# Reading a Nanobody Interface on an AraC Family Regulator

## The site and its chemistry

How does a binder hold a surface that is greasy in one patch and charged in the next? That is the problem here. The target is an AraC family transcriptional regulator from a Bacteroidales bacterium, and the chain shown may be only one domain of it. Proteins of this family bind DNA to control genes.

On the target's helices, W16, I17, Y20 and V21 offer aromatic and aliphatic surface, with the acid E24 close by. F50 offers another greasy face, near the basic residues K53 and R57. A loop holding N44, F45 and P46 adds polar and nonpolar groups side by side. A binder has to match each patch with the right kind of side chain.

The binder is a nanobody, a single antibody domain that makes contact mainly through three loops: CDR1, CDR2 and CDR3. Residues are numbered sequentially along each chain, not by an antibody scheme. Every effect reported here rests on how a structure prediction model rates the interface; the structures are computed too, and nothing has been measured.

Target sequence: MSQLIKQNTGKSVNEWIEDYVMLEAKALLKSTNMTIQQISDEMNFPSQSFFGKYFKRVKGISPREFKKT

Starting nanobody, the first current lead: QVQLQESGGGLVQAGGSLRLSCAASGNTSNILSMGWYRQAPGKEREFVASIFVAGTIIYADSVKGRFTISRDNAKNTVYLQMNSLKPEDTAVYYCAVASLVPSPSLTPRVYWGQGTQVTVSS

Folding the sequences together gives this model.
Amino acid sequence: MSQLIKQNTGKSVNEWIEDYVMLEAKALLKSTNMTIQQISDEMNFPSQSFFGKYFKRVKGISPREFKKT
Amino acid sequence: QVQLQESGGGLVQAGGSLRLSCAASGNTSNILSMGWYRQAPGKEREFVASIFVAGTIIYADSVKGRFTISRDNAKNTVYLQMNSLKPEDTAVYYCAVASLVPSPSLTPRVYWGQGTQVTVSS
Repeated sequence: MSQLIKQNTGKSVNEWIEDYVMLEAKALLKSTNMTIQQISDEMNFPSQSFFGKYFKRVKGISPREFKKT
Repeated sequence: QVQLQESGGGLVQAGGSLRLSCAASGNTSNILSMGWYRQAPGKEREFVASIFVAGTIIYADSVKGRFTISRDNAKNTVYLQMNSLKPEDTAVYYCAVASLVPSPSLTPRVYWGQGTQVTVSS
């Protein structure tokens, strides 16, 4: 754990941060009745559109699609 | 565009406590996480603790049970309470903030403080 930044995990600090941001987003999508807009606001995204694009870039599918899996 | 102001470092005897603070200012509306890293002389910078926007908290194994991270959202300030300090905790402690830049990047930006020295004497 103490060497995550430079260990041979293939992850930068930014990618490590993104993993936990996605963990929080996925939990809200699967475990609450919040709308996509409400999740975007709760997680400090600039807009629902930005959240959707960001989530899709990192996870490969939209938040709406992810919620249905 | 995030500025970080760290405080609370110093010299303390082993077994003692320190509380670090880091206040974020500037464009703080899209902060995703706040946390602490440390670097001892001759070593790589290592993760200590982070708190994420929806409340997830992660600690490095070497500090679990001794360090506590918390934040004050109204002040955009993160704290690190360091108890039961050991000589091996001696390092420069860096505040780190990850924030979104609304356009054009879809990647968080990580901002670093200047660091505050923590020295634990035996």

## CDR3 over the helices

The first candidate carries S105I. S105 sits in CDR3 and makes only slight contact with the target's F50. The replacement is predicted to diminish binding strongly, so the current lead stays. The model no longer places the nanobody with confidence, which leaves no new contacts to read. The old contacts do not explain so large a drop; perhaps a bulkier, greasy side chain does not suit this spot.

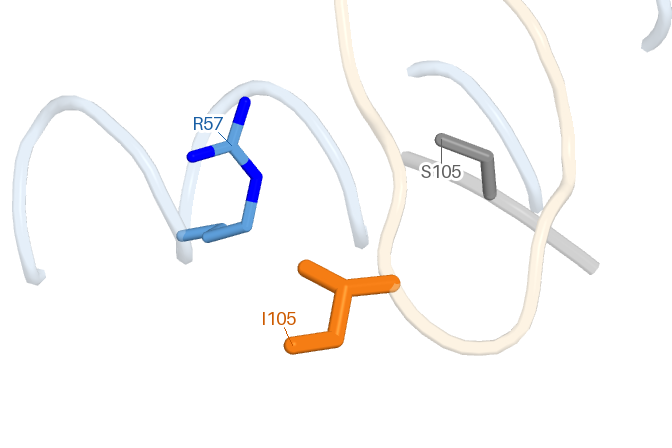
S105I laid onto the earlier design's pose, with the old side chain in gray, the new one in orange and the target's R57 in blue. Dashes in these pictures mark polar contacts in a single prediction; the text goes by what most predictions agree on, which may be fewer bonds.

The next candidate stays in CDR3 with P108G. P108 lies against the target's E18 and Y54. By the model, the glycine version is much less likely to bind, and the current lead is kept. Again there is no trustworthy placement. Glycine has no side chain to lay against E18 and Y54, and it also makes a loop more flexible; either could plausibly contribute.

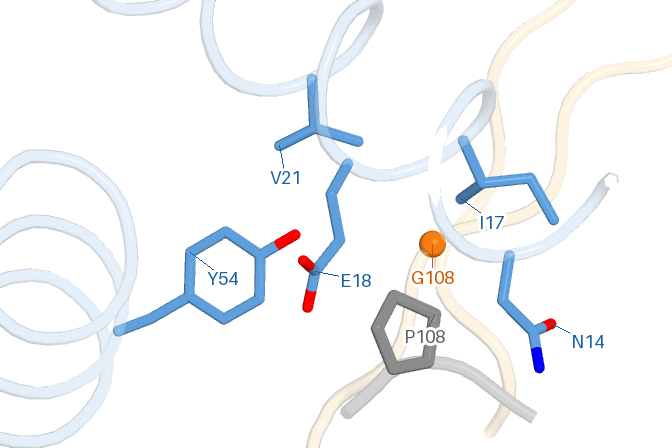
P108G, shown with the target's N14, I17, E18, V21 and Y54.

## CDR1 and CDR2 around N44 and E24

S29N moves to CDR1, where S29 only grazes the target's N44. Predicted binding is essentially unchanged, and the current lead remains in place. N29 grazes N44 just as the serine did. Swapping one small polar side chain for another at the margin probably gives the target little to notice.

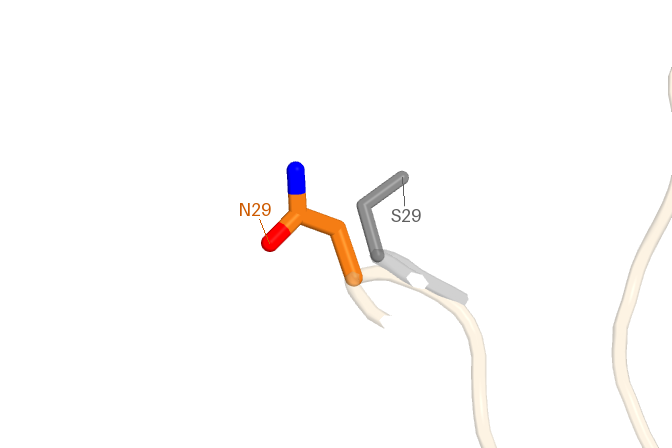
S29N in CDR1, with no target residue close enough to be drawn.

In CDR2, the candidate A54H replaces a residue that lies against the target's E24 and also bonds to it through its backbone. The model expects a large loss of binding, so A54 stays in the current lead. The histidine version has no reliable pose. A likely reason is size: a ring now has to fit where a single methyl group lay close to E24.

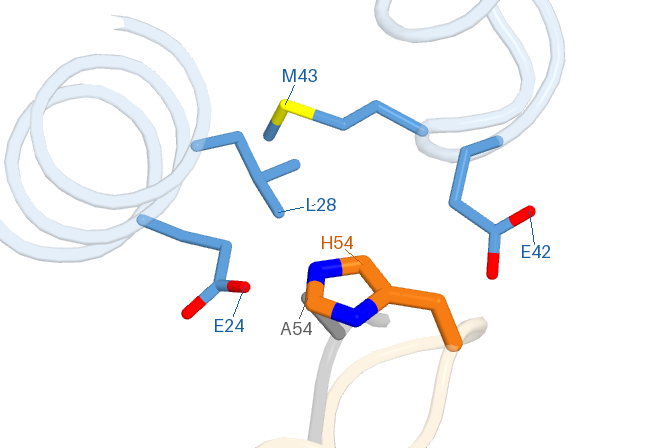
A54H, shown with the target's E24, L28, E42 and M43.

I31T returns to CDR1. The backbone of I31 hydrogen-bonds to the target's N44, a bond that does not directly depend on the side chain. Even so, this candidate is far less likely to bind, by the model, and it is set aside. No confident arrangement of the two proteins comes back. Threonine is smaller and more polar than isoleucine, so the greasy side chain may matter here, although the listed contacts do not show how.

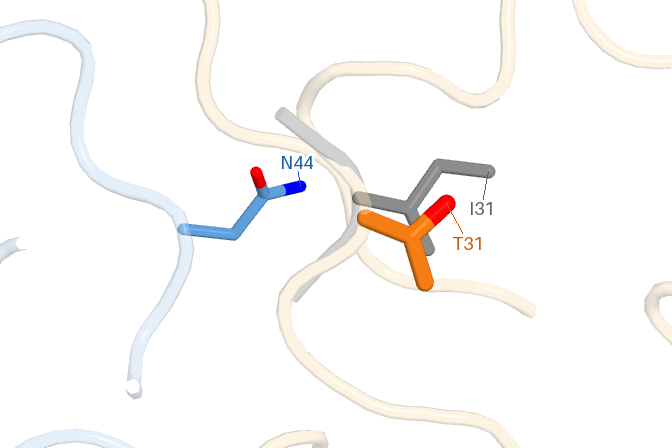
I31T, shown with the target's N44.

T56G is another CDR2 replacement. T56 has a threefold hold on the target's E24: a backbone hydrogen bond, a side-chain hydrogen bond and direct packing. Changing it to glycine is predicted to diminish binding severely, and the current lead does not change. The complex can no longer be placed with confidence. Glycine cannot supply the side-chain bond or the packing, which is probably much of the trouble.

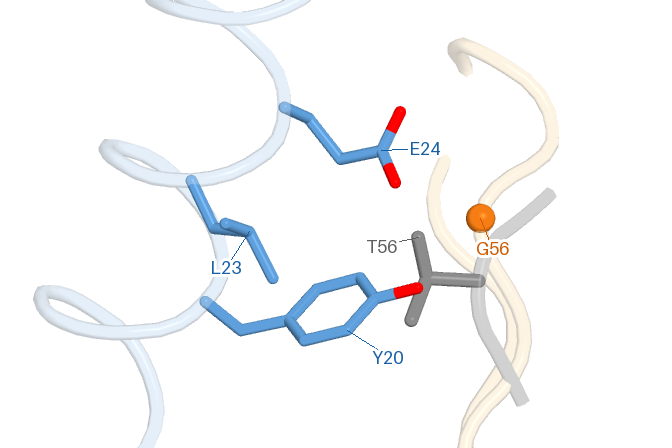
T56G, shown with the target's Y20, L23 and E24.

One candidate then makes two replacements together, G55D in CDR2 and P108R in CDR3. G55 gives the target's E24 a backbone hydrogen bond, while P108 rests on the target's E18 and Y54. The pair is predicted to bind much more weakly, and neither change is carried forward. The model settles on no dependable pose. An aspartate facing the acid E24 would be expected to repel it, but the two changes were never separated, so the blame cannot be assigned.

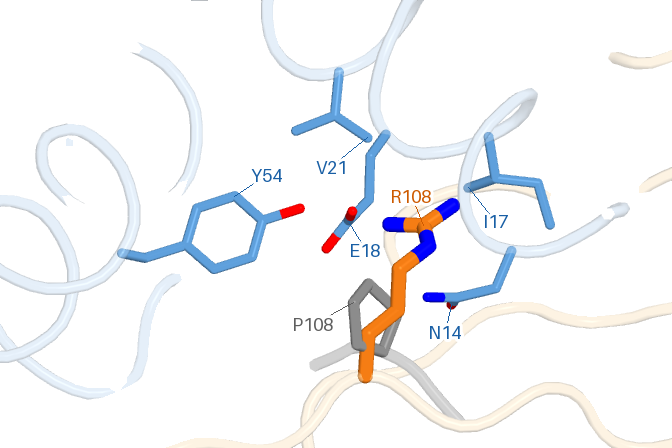
P108R from the G55D and P108R pair, laid onto the earlier design's pose, with the target's N14, I17, E18, V21 and Y54.

V53Y follows in CDR2. V53 packs against the target's M43 and N44. The model sees no meaningful difference in binding, so V53 is retained. Y53 covers the same two residues, and contacts appear elsewhere: a backbone hydrogen bond from S29 to N44, A54 against E42, and L106 against Y54. Why these additions bring no predicted gain is not clear from the contacts.

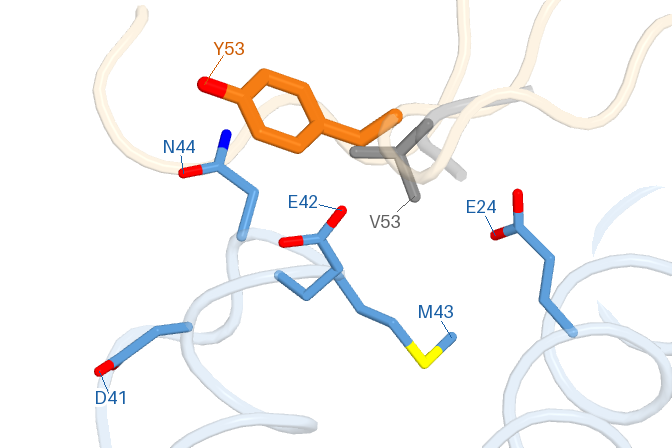
V53Y, shown with the target's E24, D41, E42, M43 and N44.

F52M changes the CDR2 residue that meets the greasy helix face. F52 packs on four target residues: W16, I17, Y20 and V21. With methionine there, binding is predicted to fall sharply, and the current lead keeps its phenylalanine. No confident pose remains to compare. Methionine is greasy too, so hydrophobic character alone seems not to be enough; the flat aromatic ring is probably what suits this partly aromatic patch.

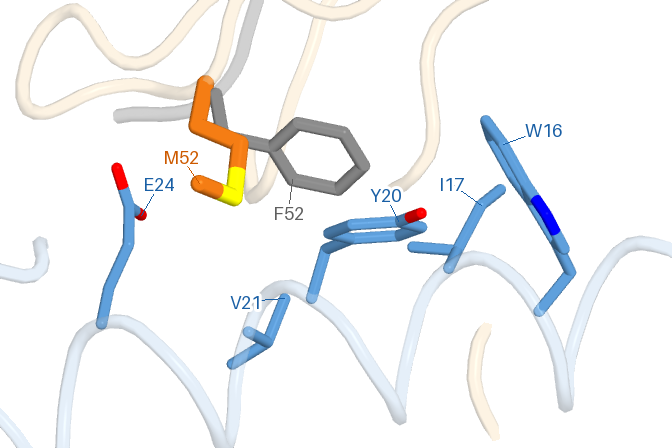
F52M laid onto the earlier design's pose, with the target's W16, I17, Y20, V21 and E24.

## CDR1 beside P46

N30L tests the CDR1 residue that packs against the target's P46. The leucine candidate is much less likely to bind, by the model, and the current lead holds. L30 still packs on P46, but the whole pose shifts. I31 loses its backbone bond to N44, R45 leaves I5, and P108 leaves Y54. Keeping the one local contact does not rescue the rest, and a greasy side chain may simply suit this partly polar spot less well than asparagine.

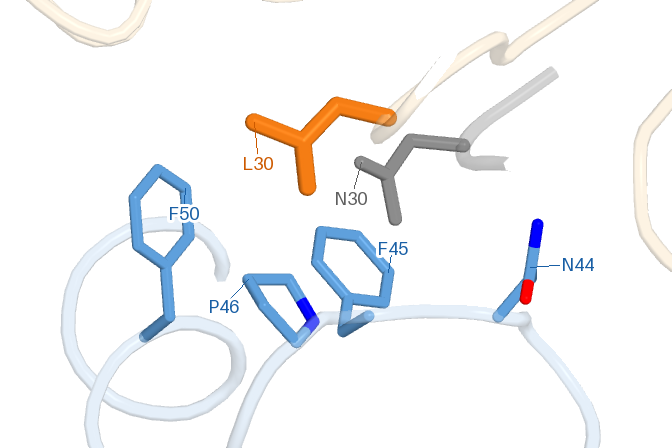
N30L, shown with the target's N44, F45, P46 and F50.

## CDR3 between E18 and F50

T107S trims a CDR3 side chain that only brushes the target's N14, E18 and R57. This replacement is predicted to boost binding plainly, and it becomes the current lead. S107 itself touches nothing new. Around it, S50 now packs on W16, S105 makes a backbone hydrogen bond to R57, and L106 reaches Y54. In exchange, R45 loses I5, L106 loses R57, and P108 loses Y54. Serine is one methyl group smaller than threonine, which may let the loop settle differently, though this remains a guess.

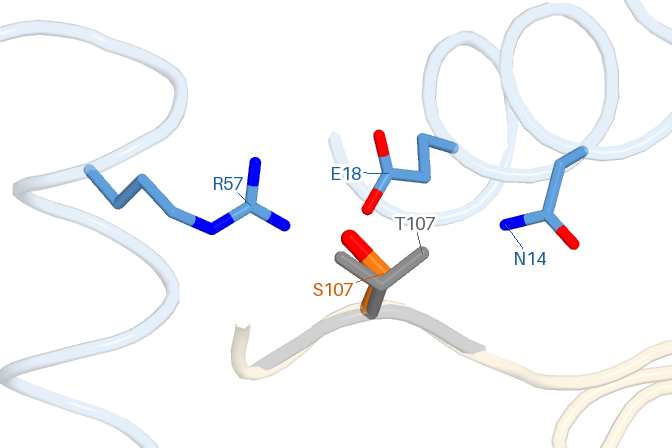
T107S, shown with the target's N14, E18 and R57.

From that new lead, L100D alters the CDR3 leucine that packs on the target's F45 and F50. The aspartate candidate is predicted to lose most of its appeal as a binder, a large drop, and L100 stays. The model gives no reliable placement. The likely reason is simple: a negative charge is a poor partner for two phenylalanines.

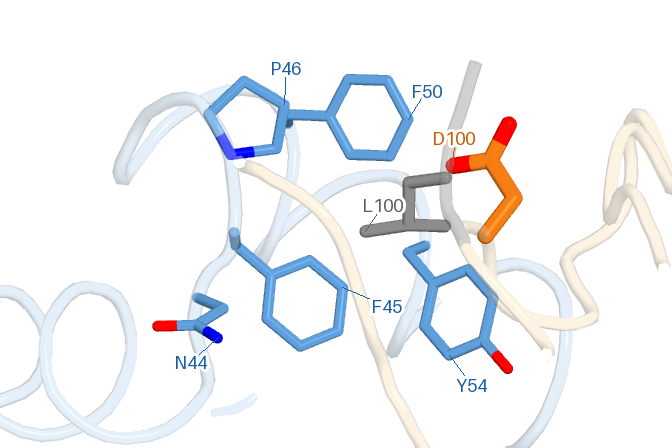
L100D laid onto the earlier design's pose, with the target's N44, F45, P46, F50 and Y54.

## CDR2 at W16 and Y20

I58L swaps one aliphatic side chain for another in CDR2, where I58 packs on the target's W16 and Y20. Predicted binding stays about level, so the current lead is not replaced. L58 keeps both contacts, and R45 regains its packing on I5. Leucine and isoleucine are equal in size and greasiness, which fits a neutral result.

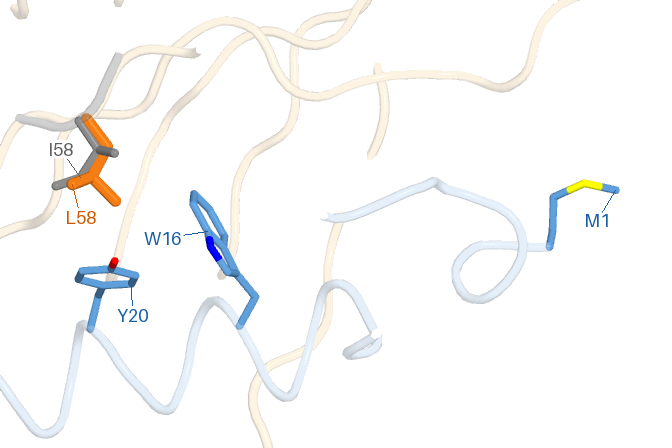
I58L, shown with the target's M1, W16 and Y20.

## CDR3 against N14, I17 and E18

P108F revisits a CDR3 position already seen. In the current lead, P108 packs on the target's E18 and makes a backbone hydrogen bond to N14. The phenylalanine candidate is more likely to bind, by the model, a plain gain, and it takes over as the current lead. F108 packs on N14, I17 and E18, and L32 now packs on F45. The backbone bond to N14 is no longer listed, N30 leaves P46, and S105 gives up its bond to R57. The larger aromatic side chain probably pays for these losses by covering more surface, including the greasy I17.

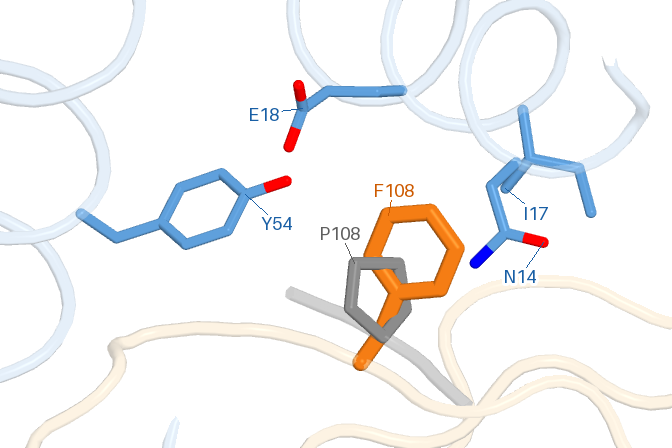
P108F, shown with the target's N14, I17, E18 and Y54.

## CDR1 and CDR2 changed together

The next candidate pairs N30H in CDR1 with I58V in CDR2. In the current lead, the side chain of N30 hydrogen-bonds to the backbone of the target's N44, and I58 packs on W16 and Y20. Together the two replacements are predicted to boost binding plainly, and both are carried forward in the new lead. H30 keeps the bond to N44 and also packs on P46, while V58 holds the same two contacts as before. R45 gains packing on Q3, and F52 loses V21. Histidine can hydrogen-bond and pack at the same time, which may help, but the pair was not split, so neither change can claim the gain.

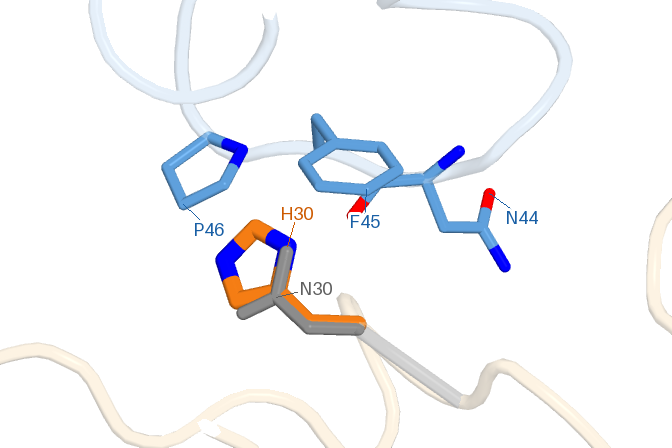
N30H from the N30H and I58V pair, shown with the target's N44, F45 and P46.

## The base of CDR3 at V13

V110W enlarges a residue near the end of CDR3 that packs on the target's V13. The tryptophan version is predicted to bind far less well, and the current lead stands. W110 reaches both V13 and I17, R45 gains L4, and L100 and P102 both gain P46. Yet Y37 loses V13, R45 loses Q3, and L106 loses K53. The large side chain probably disturbs its neighbors more than its own extra contact repays.

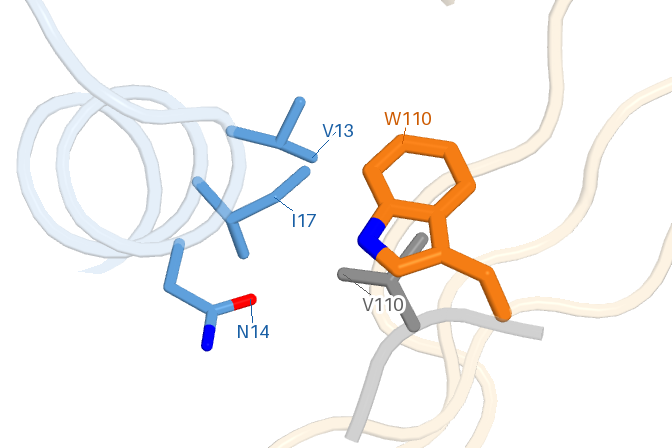
V110W, shown with the target's V13, N14 and I17.

## The complex as a whole

The overall best design is therefore the lead that carries T107S, P108F, N30H and I58V. It is predicted to bind far better than the starting nanobody, and the model places it with confidence. Whether it binds in reality is unknown.

Final nanobody sequence: QVQLQESGGGLVQAGGSLRLSCAASGNTSHILSMGWYRQAPGKEREFVASIFVAGTIVYADSVKGRFTISRDNAKNTVYLQMNSLKPEDTAVYYCAVASLVPSPSLSFRVYWGQGTQVTVSS

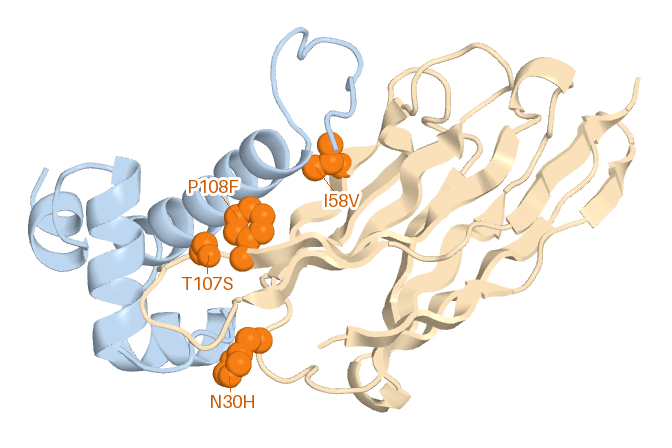
The whole final complex, with the target in pale blue, the binder in pale orange and the side chains that differ from the start as orange spheres.

## What this target wants from a binder

The predictions favor a CDR2 that treats the target's E24 with care. T56 should keep a side chain that can hydrogen-bond, and position 54 seems to prefer something small, though only histidine was tried against alanine. An acid at position 55 looks risky beside E24, but it was tested only together with a change at 108.

For the greasy face around the target's W16, I17 and Y20, they favor an aromatic side chain at 52 and an aliphatic one at 58. Isoleucine and leucine come out level at 58, and valine appears only within a successful pair. Position 53 tolerates either valine or tyrosine over M43 and N44.

In CDR1, isoleucine is favored over threonine at 31. Position 30 seems to want a polar side chain that can bond to N44 while resting near P46: leucine fares badly there, and histidine does well, though only alongside I58V. Position 29 matters little in the one comparison made.

In CDR3, the predictions favor a greasy, uncharged side chain at 100 for the target's F45 and F50, and a large aromatic one at 108 for I17 and its neighbors. Glycine at 108 is best avoided, while arginine there remains unresolved because it was tried only in a pair. Small side chains are favored at 105 and 107, and a modest aliphatic one at 110. The broader lesson is to add bulk where it covers open greasy surface, as at 108, and to be wary of it where it may disturb contacts already in place, as at 110.